User: The target is an SCP2 domain-containing protein from Actinomycetota: MAKFLTHDWLQALNDTVNEHEGFRKAIASTDLTLQFEVPDAPEGAENRYFLAIKGGALVAGAGDATEPDATITNDYETAMAISKGATNTQMAFMTGKMKVAGNMAKIMMNQAVFNSFADAASGVTVEY

The starting design is a 64-residue minibinder: QNDAFIFDLVLKKLKEGLTEDELVEFVREYLRENGYDDVSEEQLRKTARELMEIAKQYMEMVNQ

The predicted pose of the binder on its target:
């Protein structure tokens, strides 16, 4: 069990999603690095983290990616709703709750990766 | 809940010559069908414009 948006949560993502066979297949040739910002994250949570997909694996890390393809900004409430499955990234974008800067076309080209990630990440038991 | 990616639907509509006003109505209906019927007109138009821009960039990127 990992508290949402903490270092433990990022570690749990790393451990869980890279063991998911469907996800590994989906990212076999993917090169995508996403910077996340959650400016109102509570104390003890990571207000900046990244997901980097390269070489058939995902790395989730606190802080800043070196050369992100895009930066995704959510408030904490939206980030939590996505993690809980109460909404998804597509709906958050469509309703204006998610801001994306950078290579948005690359994000849209990789929607299957996002769906596979959500499926794999659902295997993490998250404390809210 | 609709399983189709909105972006694929938007690409199809734009290839058919859909206007910004028509895309706004498409986005409104799509969101309403998924339980989001309180999105402001301003936000709907912003979303439609963003989707149009992304679709143009995508089509440019995939053309050889």
């Amino acid at each position: 069990m990992a508290k949402f948006l903490t270092h433990d949560w990022l570690q749990a993502l790393n451990d869980t999603v890279n063991e998911h066979e469907g996800f590994r297949k989906a990212i076999a040739s993917t090169d995508l690095t996403l910077q996340f910002e959650v400016p109102d994250a509570p104390e003890g949570a990571e207000n900046r983290y990244f997901l980097a997909i390269k070489g058939g694996a995902l790395v989730a890390g606190a802080g800043d990616a070196t050369e992100p393809d895009a930066t995704i900004t959510n408030d904490y409430e939206t980030a939590m709703a996505i993690s809980k499955g109460a909404t998804n990234t597509q709906m958050a974008f469509m309703t204006g709750k998610m801001k994306v800067a950078g290579n948005m076309a690359k994000i849209m080209m990789n929607q299957a990766v996002f769906n596979s990630f959500a499926d794999a990440a659902s295997g993490v038991t998250v404390e809210y | 809940q609709n399983d189709a990616f909105i972006f694929d639907l938007v690409l199809k509509k734009l290839k058919e010559g859909l206007t910004e006003d028509e895309l706004v109505e498409f986005v409104r209906e799509y969101l309403r069908e998924n339980g989001y019927d309180d999105v402001s007109e301003e936000q709907l138009r912003k979303t439609a414009r963003e989707l149009m821009e992304i679709a143009k960039q995508y089509m440019e990127m995939v053309n050889q």

Where do they meet?

Expert: At a largely helical, methionine-rich patch. The binder's second helix covers target Met91, Met94 and Thr95, and its third runs across target Phe93, Met104, Met108 and Met109. Its N-terminal region reaches target Gln90 and Gln111. All structures and binding effects here are predicted, not measured.

User: With the starting design as the reference, what does the replacement L51Y do?

Expert: It is predicted to stabilize the complex and becomes the reference. In the third helix, tyrosine lies against target Phe93 and Met94 as leucine does, while binder Tyr30 gains contact with Met94. An aromatic ring may fit better between those aromatic and sulfur-bearing side chains.

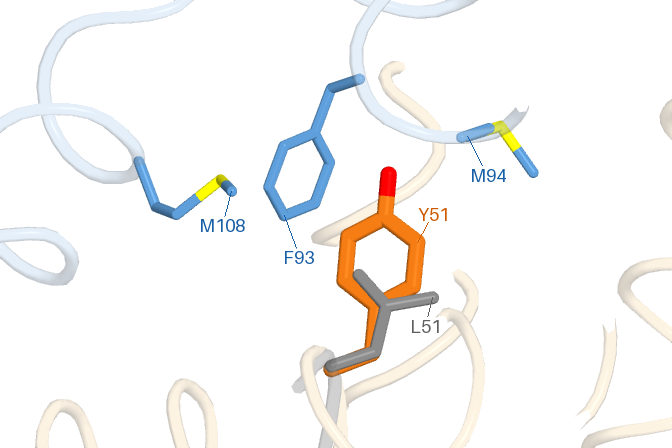
L51Y, with the old side chain gray, the new one orange, and target Phe93, Met94 and Met108 blue. Dashes in these pictures mark polar contacts in a single prediction; the discussion ignores those that don't recur across predictions.

User: How does the trial of F5H+T47M go?

Expert: It scores far below the reference and is dropped. The binder sits differently. Its loop residue 5 leaves target Gln111, Ala112 and Asn115, and Met47 meets target Met108, giving up threonine's hydrogen bond to the target Met94 backbone. Either loss could matter.

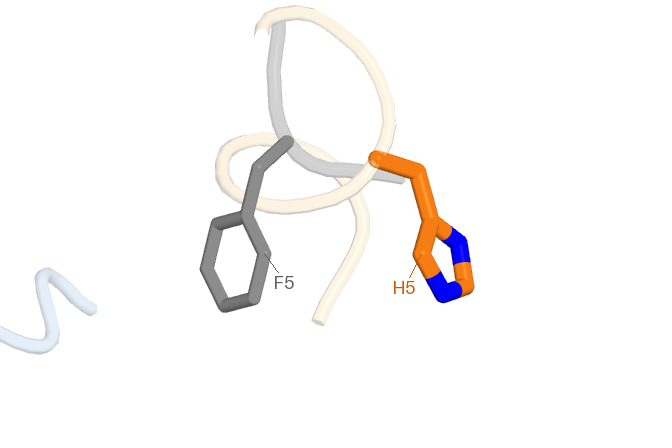
F5H, with the old binder laid onto the new pose.

User: And N34L+Y51V?

Expert: The pair comes out far behind in the prediction, so the reference stays. No reliable placement emerges, leaving the new contacts unknown. Valine may be too small to replace tyrosine against target Phe93 and Met94, but losing binder Asn34 beside target Met91 could also contribute.

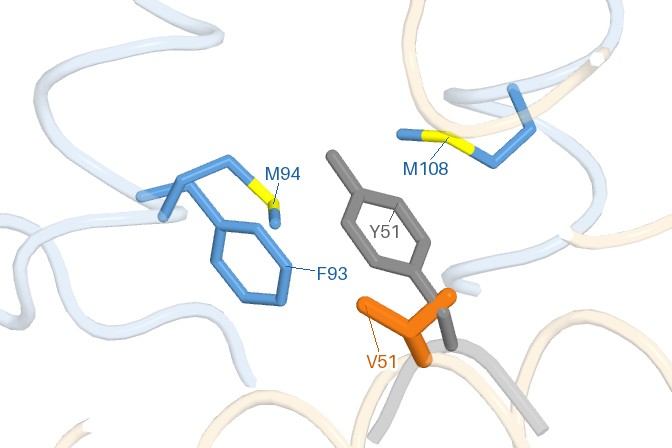
Y51V with target Phe93, Met94 and Met108.

User: What about D3G+Y30F?

Expert: It scores about level and is not kept. Binder loop position 3 has no lasting contact either way. Without its hydroxyl, the ring at 30 keeps target Met94 but leaves Met91, and binder Val27 slips off Met94, apparently at little net cost.

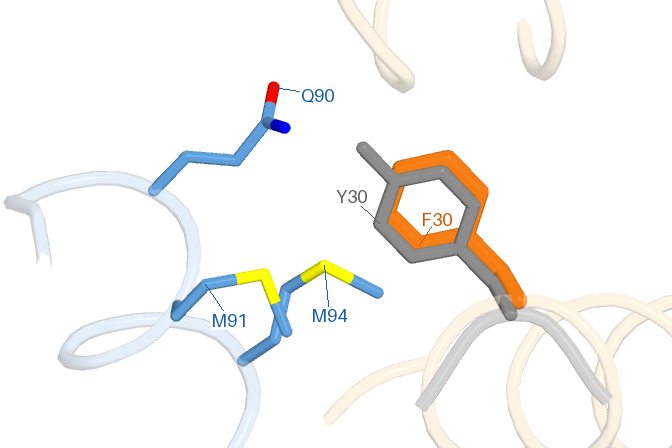
Y30F with target Gln90, Met91 and Met94.

User: What follows from I6L+E41I?

Expert: This design is predicted to bind worse and is discarded. In the first helix, Leu6 still touches target Gln90 and Met94 but lacks the backbone hydrogen bond to Gln90. Binder position 41 remains outside the interface. Binder Lys46 now approaches target Lys99, possibly adding repulsion.

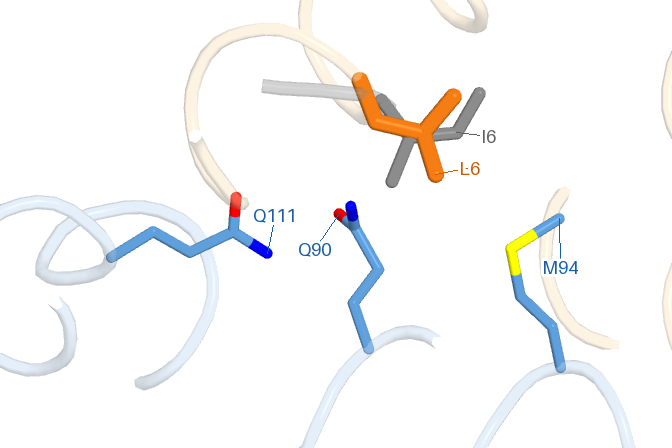
I6L with target Gln90, Met94 and Gln111.

User: And I6V+E50R?

Expert: It outperforms the reference in silico, and both replacements carry forward. Val6 keeps target Gln90 and Met94, also without that hydrogen bond here. Arg50 retains glutamate's contact with target Phe93 and adds a hydrogen bond to the target Val100 backbone. Arginine's reach and ability to donate may explain the gain, though neither replacement is tested alone.

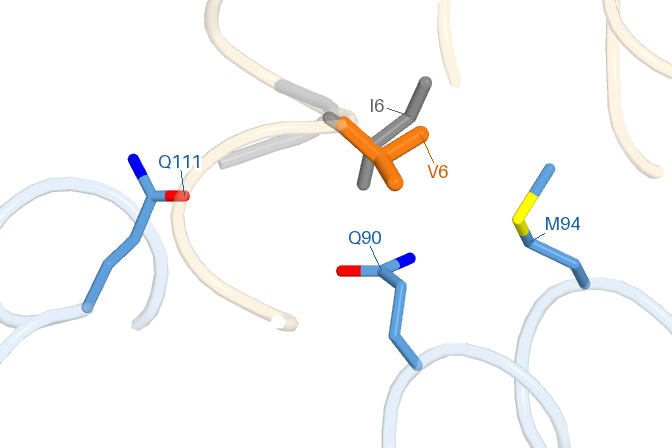
I6V with target Gln90, Met94 and Gln111.

User: How does L31V+T47S fare?

Expert: It scores far below the reference, which stands. No trustworthy arrangement is found. In the reference, binder Leu31 rests on target Met94 and Thr95, and binder Thr47 both touches and hydrogen-bonds to Met94. Shortening both may loosen the fit around that methionine.

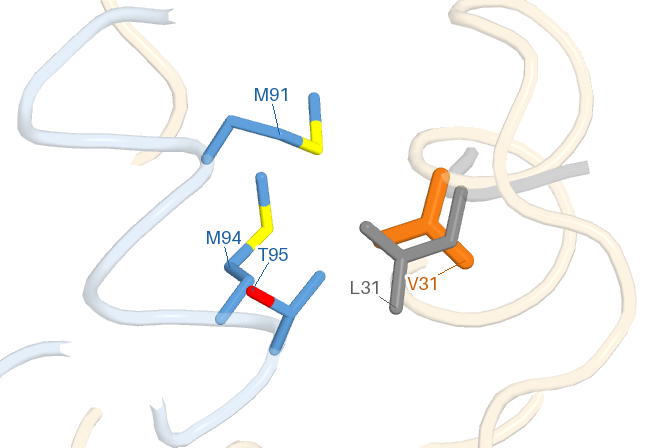
L31V with target Met91, Met94 and Thr95.

User: What does A4F do?

Expert: It is predicted to destabilize the complex and is left out. The binder's loop alanine makes no stable contact, and phenylalanine only grazes target Thr89 and Gln90. Binder Gln57 gains hydrogen bonds to the backbone of target Met104 and Ala105, while binder Gln43 leaves target Gly96. These mixed changes do not explain the decline.

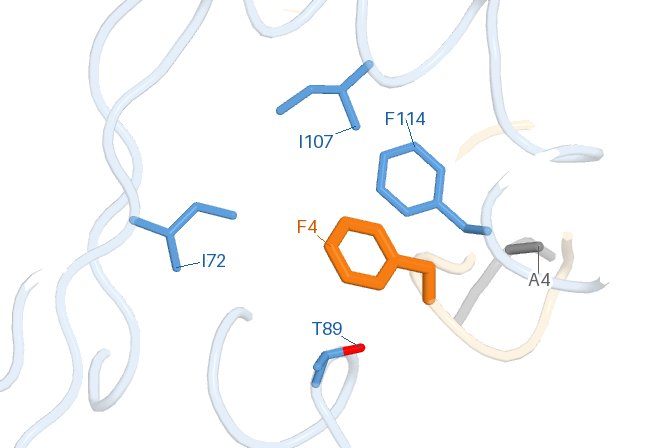
A4F, with the old binder laid onto the new pose, beside target Ile72, Thr89, Ile107 and Phe114.

User: And I54D?

Expert: It underperforms in silico, so isoleucine stays. From the third helix, Ile54 spans target Met104 and Met108, whereas aspartate reaches only Met104. A short, charged side chain probably pays to shed water against this nonpolar surface.

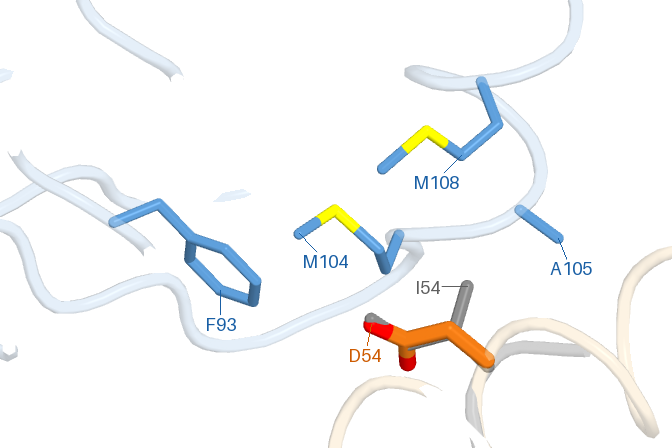
I54D with target Phe93, Met104, Ala105 and Met108.

User: What happens with D3H+Y58V?

Expert: The prediction is essentially unchanged, and neither is adopted. Binder position 3 still makes no sustained contact. Val58 retains tyrosine's contact with target Met109 and adds Ala105, suggesting that a smaller nonpolar group can serve here.

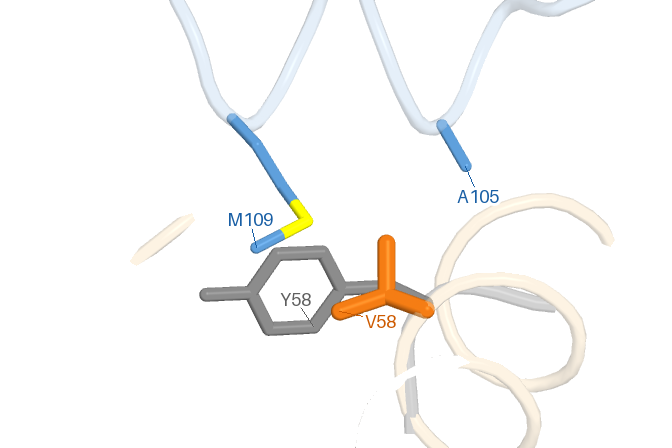
Y58V with target Ala105 and Met109.

User: How about V6L+V27L?

Expert: It is predicted to bind far worse and is set aside. Leu6 keeps target Met94 but loses Gln90, Leu27 only brushes the Met94 that valine rests against, and binder Leu31 loses target Thr95. The longer side chains may disturb a snug fit.

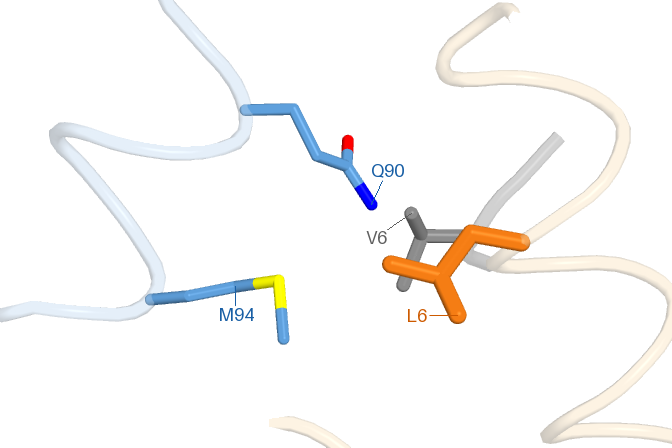
V6L with target Gln90 and Met94.

User: And D3Q+V27G?

Expert: This trial comes out behind in the prediction, and the reference holds. Binder position 3 stays unengaged, Gly27 loses target Met94, and binder Leu31 again leaves target Thr95. Glycine removes a side chain and may also weaken the second helix.

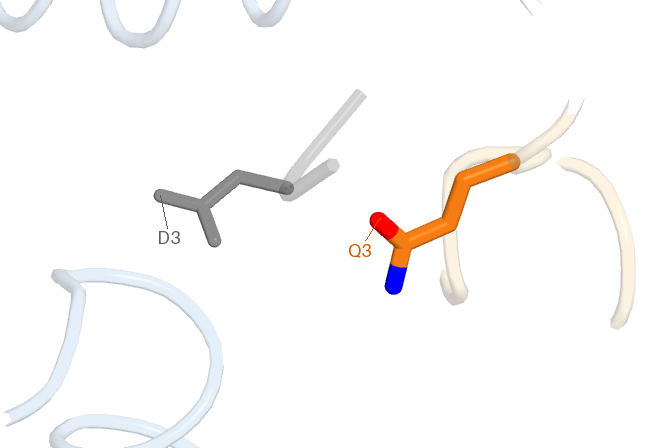
D3Q, with the old binder laid onto the new pose.

User: What does N2H+Q57E give?

Expert: It scores above the reference and takes its place. Before and after, binder positions 2 and 57 only skim target Asn115 and Ala105, respectively. Binder Tyr58 gains target Met108, while binder Val27 loses target Met94. The contacts offer no clear cause.

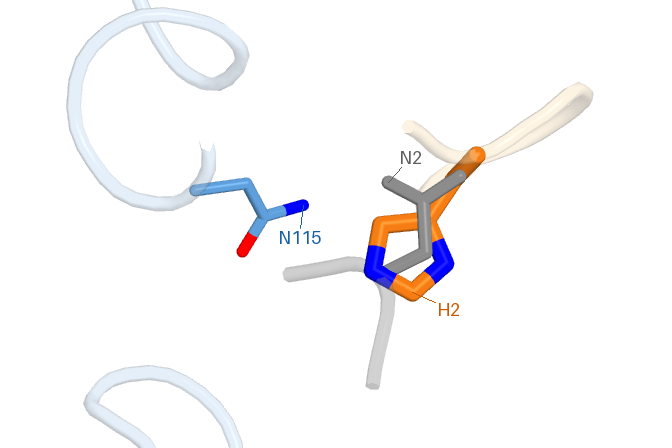
N2H beside target Asn115, with the old binder laid onto the new pose.

User: And N34E+Y36E?

Expert: The computed result is roughly a tie, and the reference remains. Glu34 keeps target Met91, while loop residue Glu36 keeps target Met91 and Thr95 but loses tyrosine's hydrogen bond to target Thr87. Binder Leu31 replaces Tyr30 against Met91. The glutamates' methylene groups may supply enough packing.

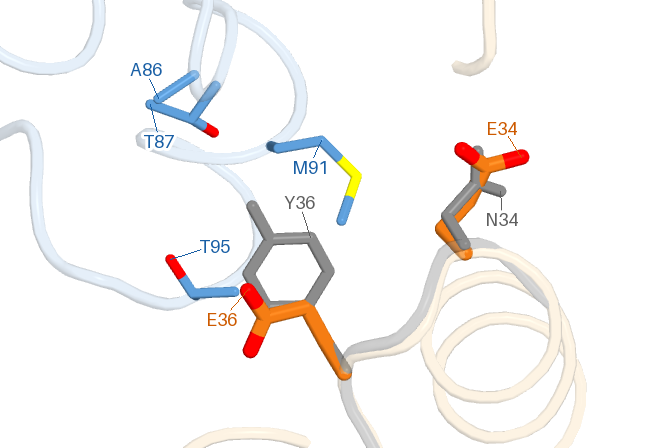
N34E+Y36E with target Ala86, Thr87, Met91 and Thr95.

User: How does D8G+Y51M do?

Expert: It underperforms heavily in silico and is rejected. Met51 still meets target Phe93 and Met94, and Gly8 loses aspartate's faint contact with target Gln111. Binder Phe5 leaves target Ala112, while binder Val27 regains Met94. Losing the ring, putting glycine in the first helix, or both could be responsible.

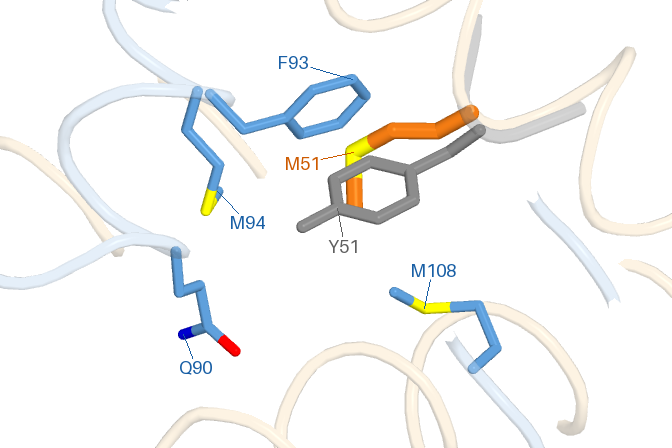
Y51M with target Gln90, Phe93, Met94 and Met108.

User: What about F5A?

Expert: Predicted binding is worse, so phenylalanine stays. Its ring lies against target Gln111 and Ala112, whereas alanine scarcely reaches target Gln90. Binder Tyr58 and Met61 also lose target Met108 and Ala105, respectively, suggesting that the ring helps seat the binder.

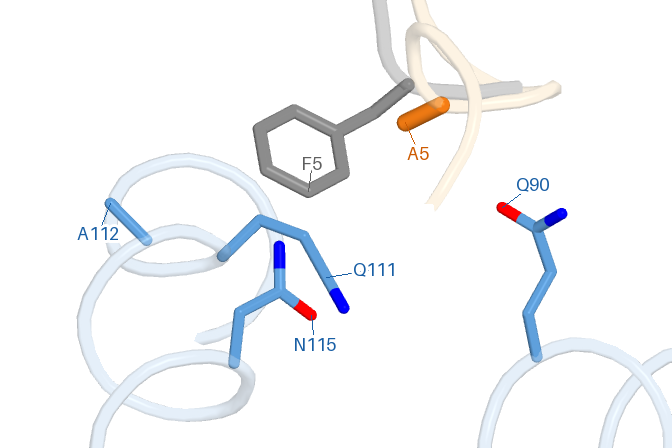
F5A with target Gln90, Gln111, Ala112 and Asn115.

User: Which design is best overall?

Expert: The one carrying N2H+I6V+E50R+L51Y+Q57E, which comes out far ahead of the start in the prediction: QHDAFVFDLVLKKLKEGLTEDELVEFVREYLRENGYDDVSEEQLRKTARRYMEIAKEYMEMVNQ

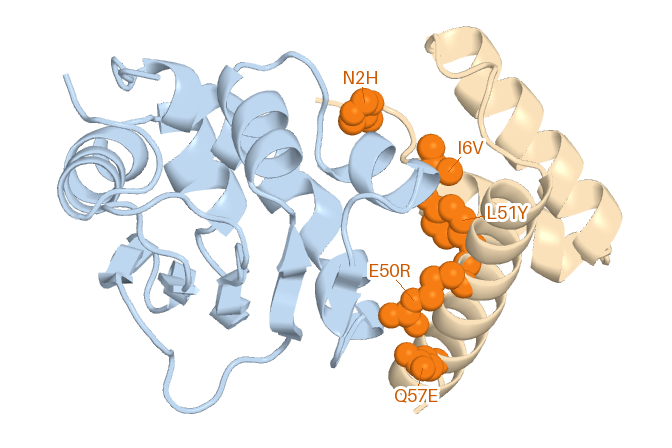
The final complex, with the target pale blue, the binder pale orange and side chains that differ from the start as orange spheres.

User: What does this target want from a binder?

Expert: The predictions favor close nonpolar packing over target Phe93, Met94 and the neighboring methionines. Single replacements give the clearest evidence on the binder side: tyrosine at 51, hydrophobic isoleucine at 54 and, near target Gln111, phenylalanine at 5. Paired replacements more tentatively support valine at 6 and 27, leucine at 31, and hydrogen bonds to the target backbone from Thr47 and Arg50. Binder positions 3, 30, 34, 36 and 58 appear to tolerate some change.

The predictions disfavor aspartate at 54, phenylalanine at 4 and alanine at 5. Less certainly, they argue against leucine at 6, glycine within the helices, and resizing the aliphatic side chains at 27 and 31 beside target Met94.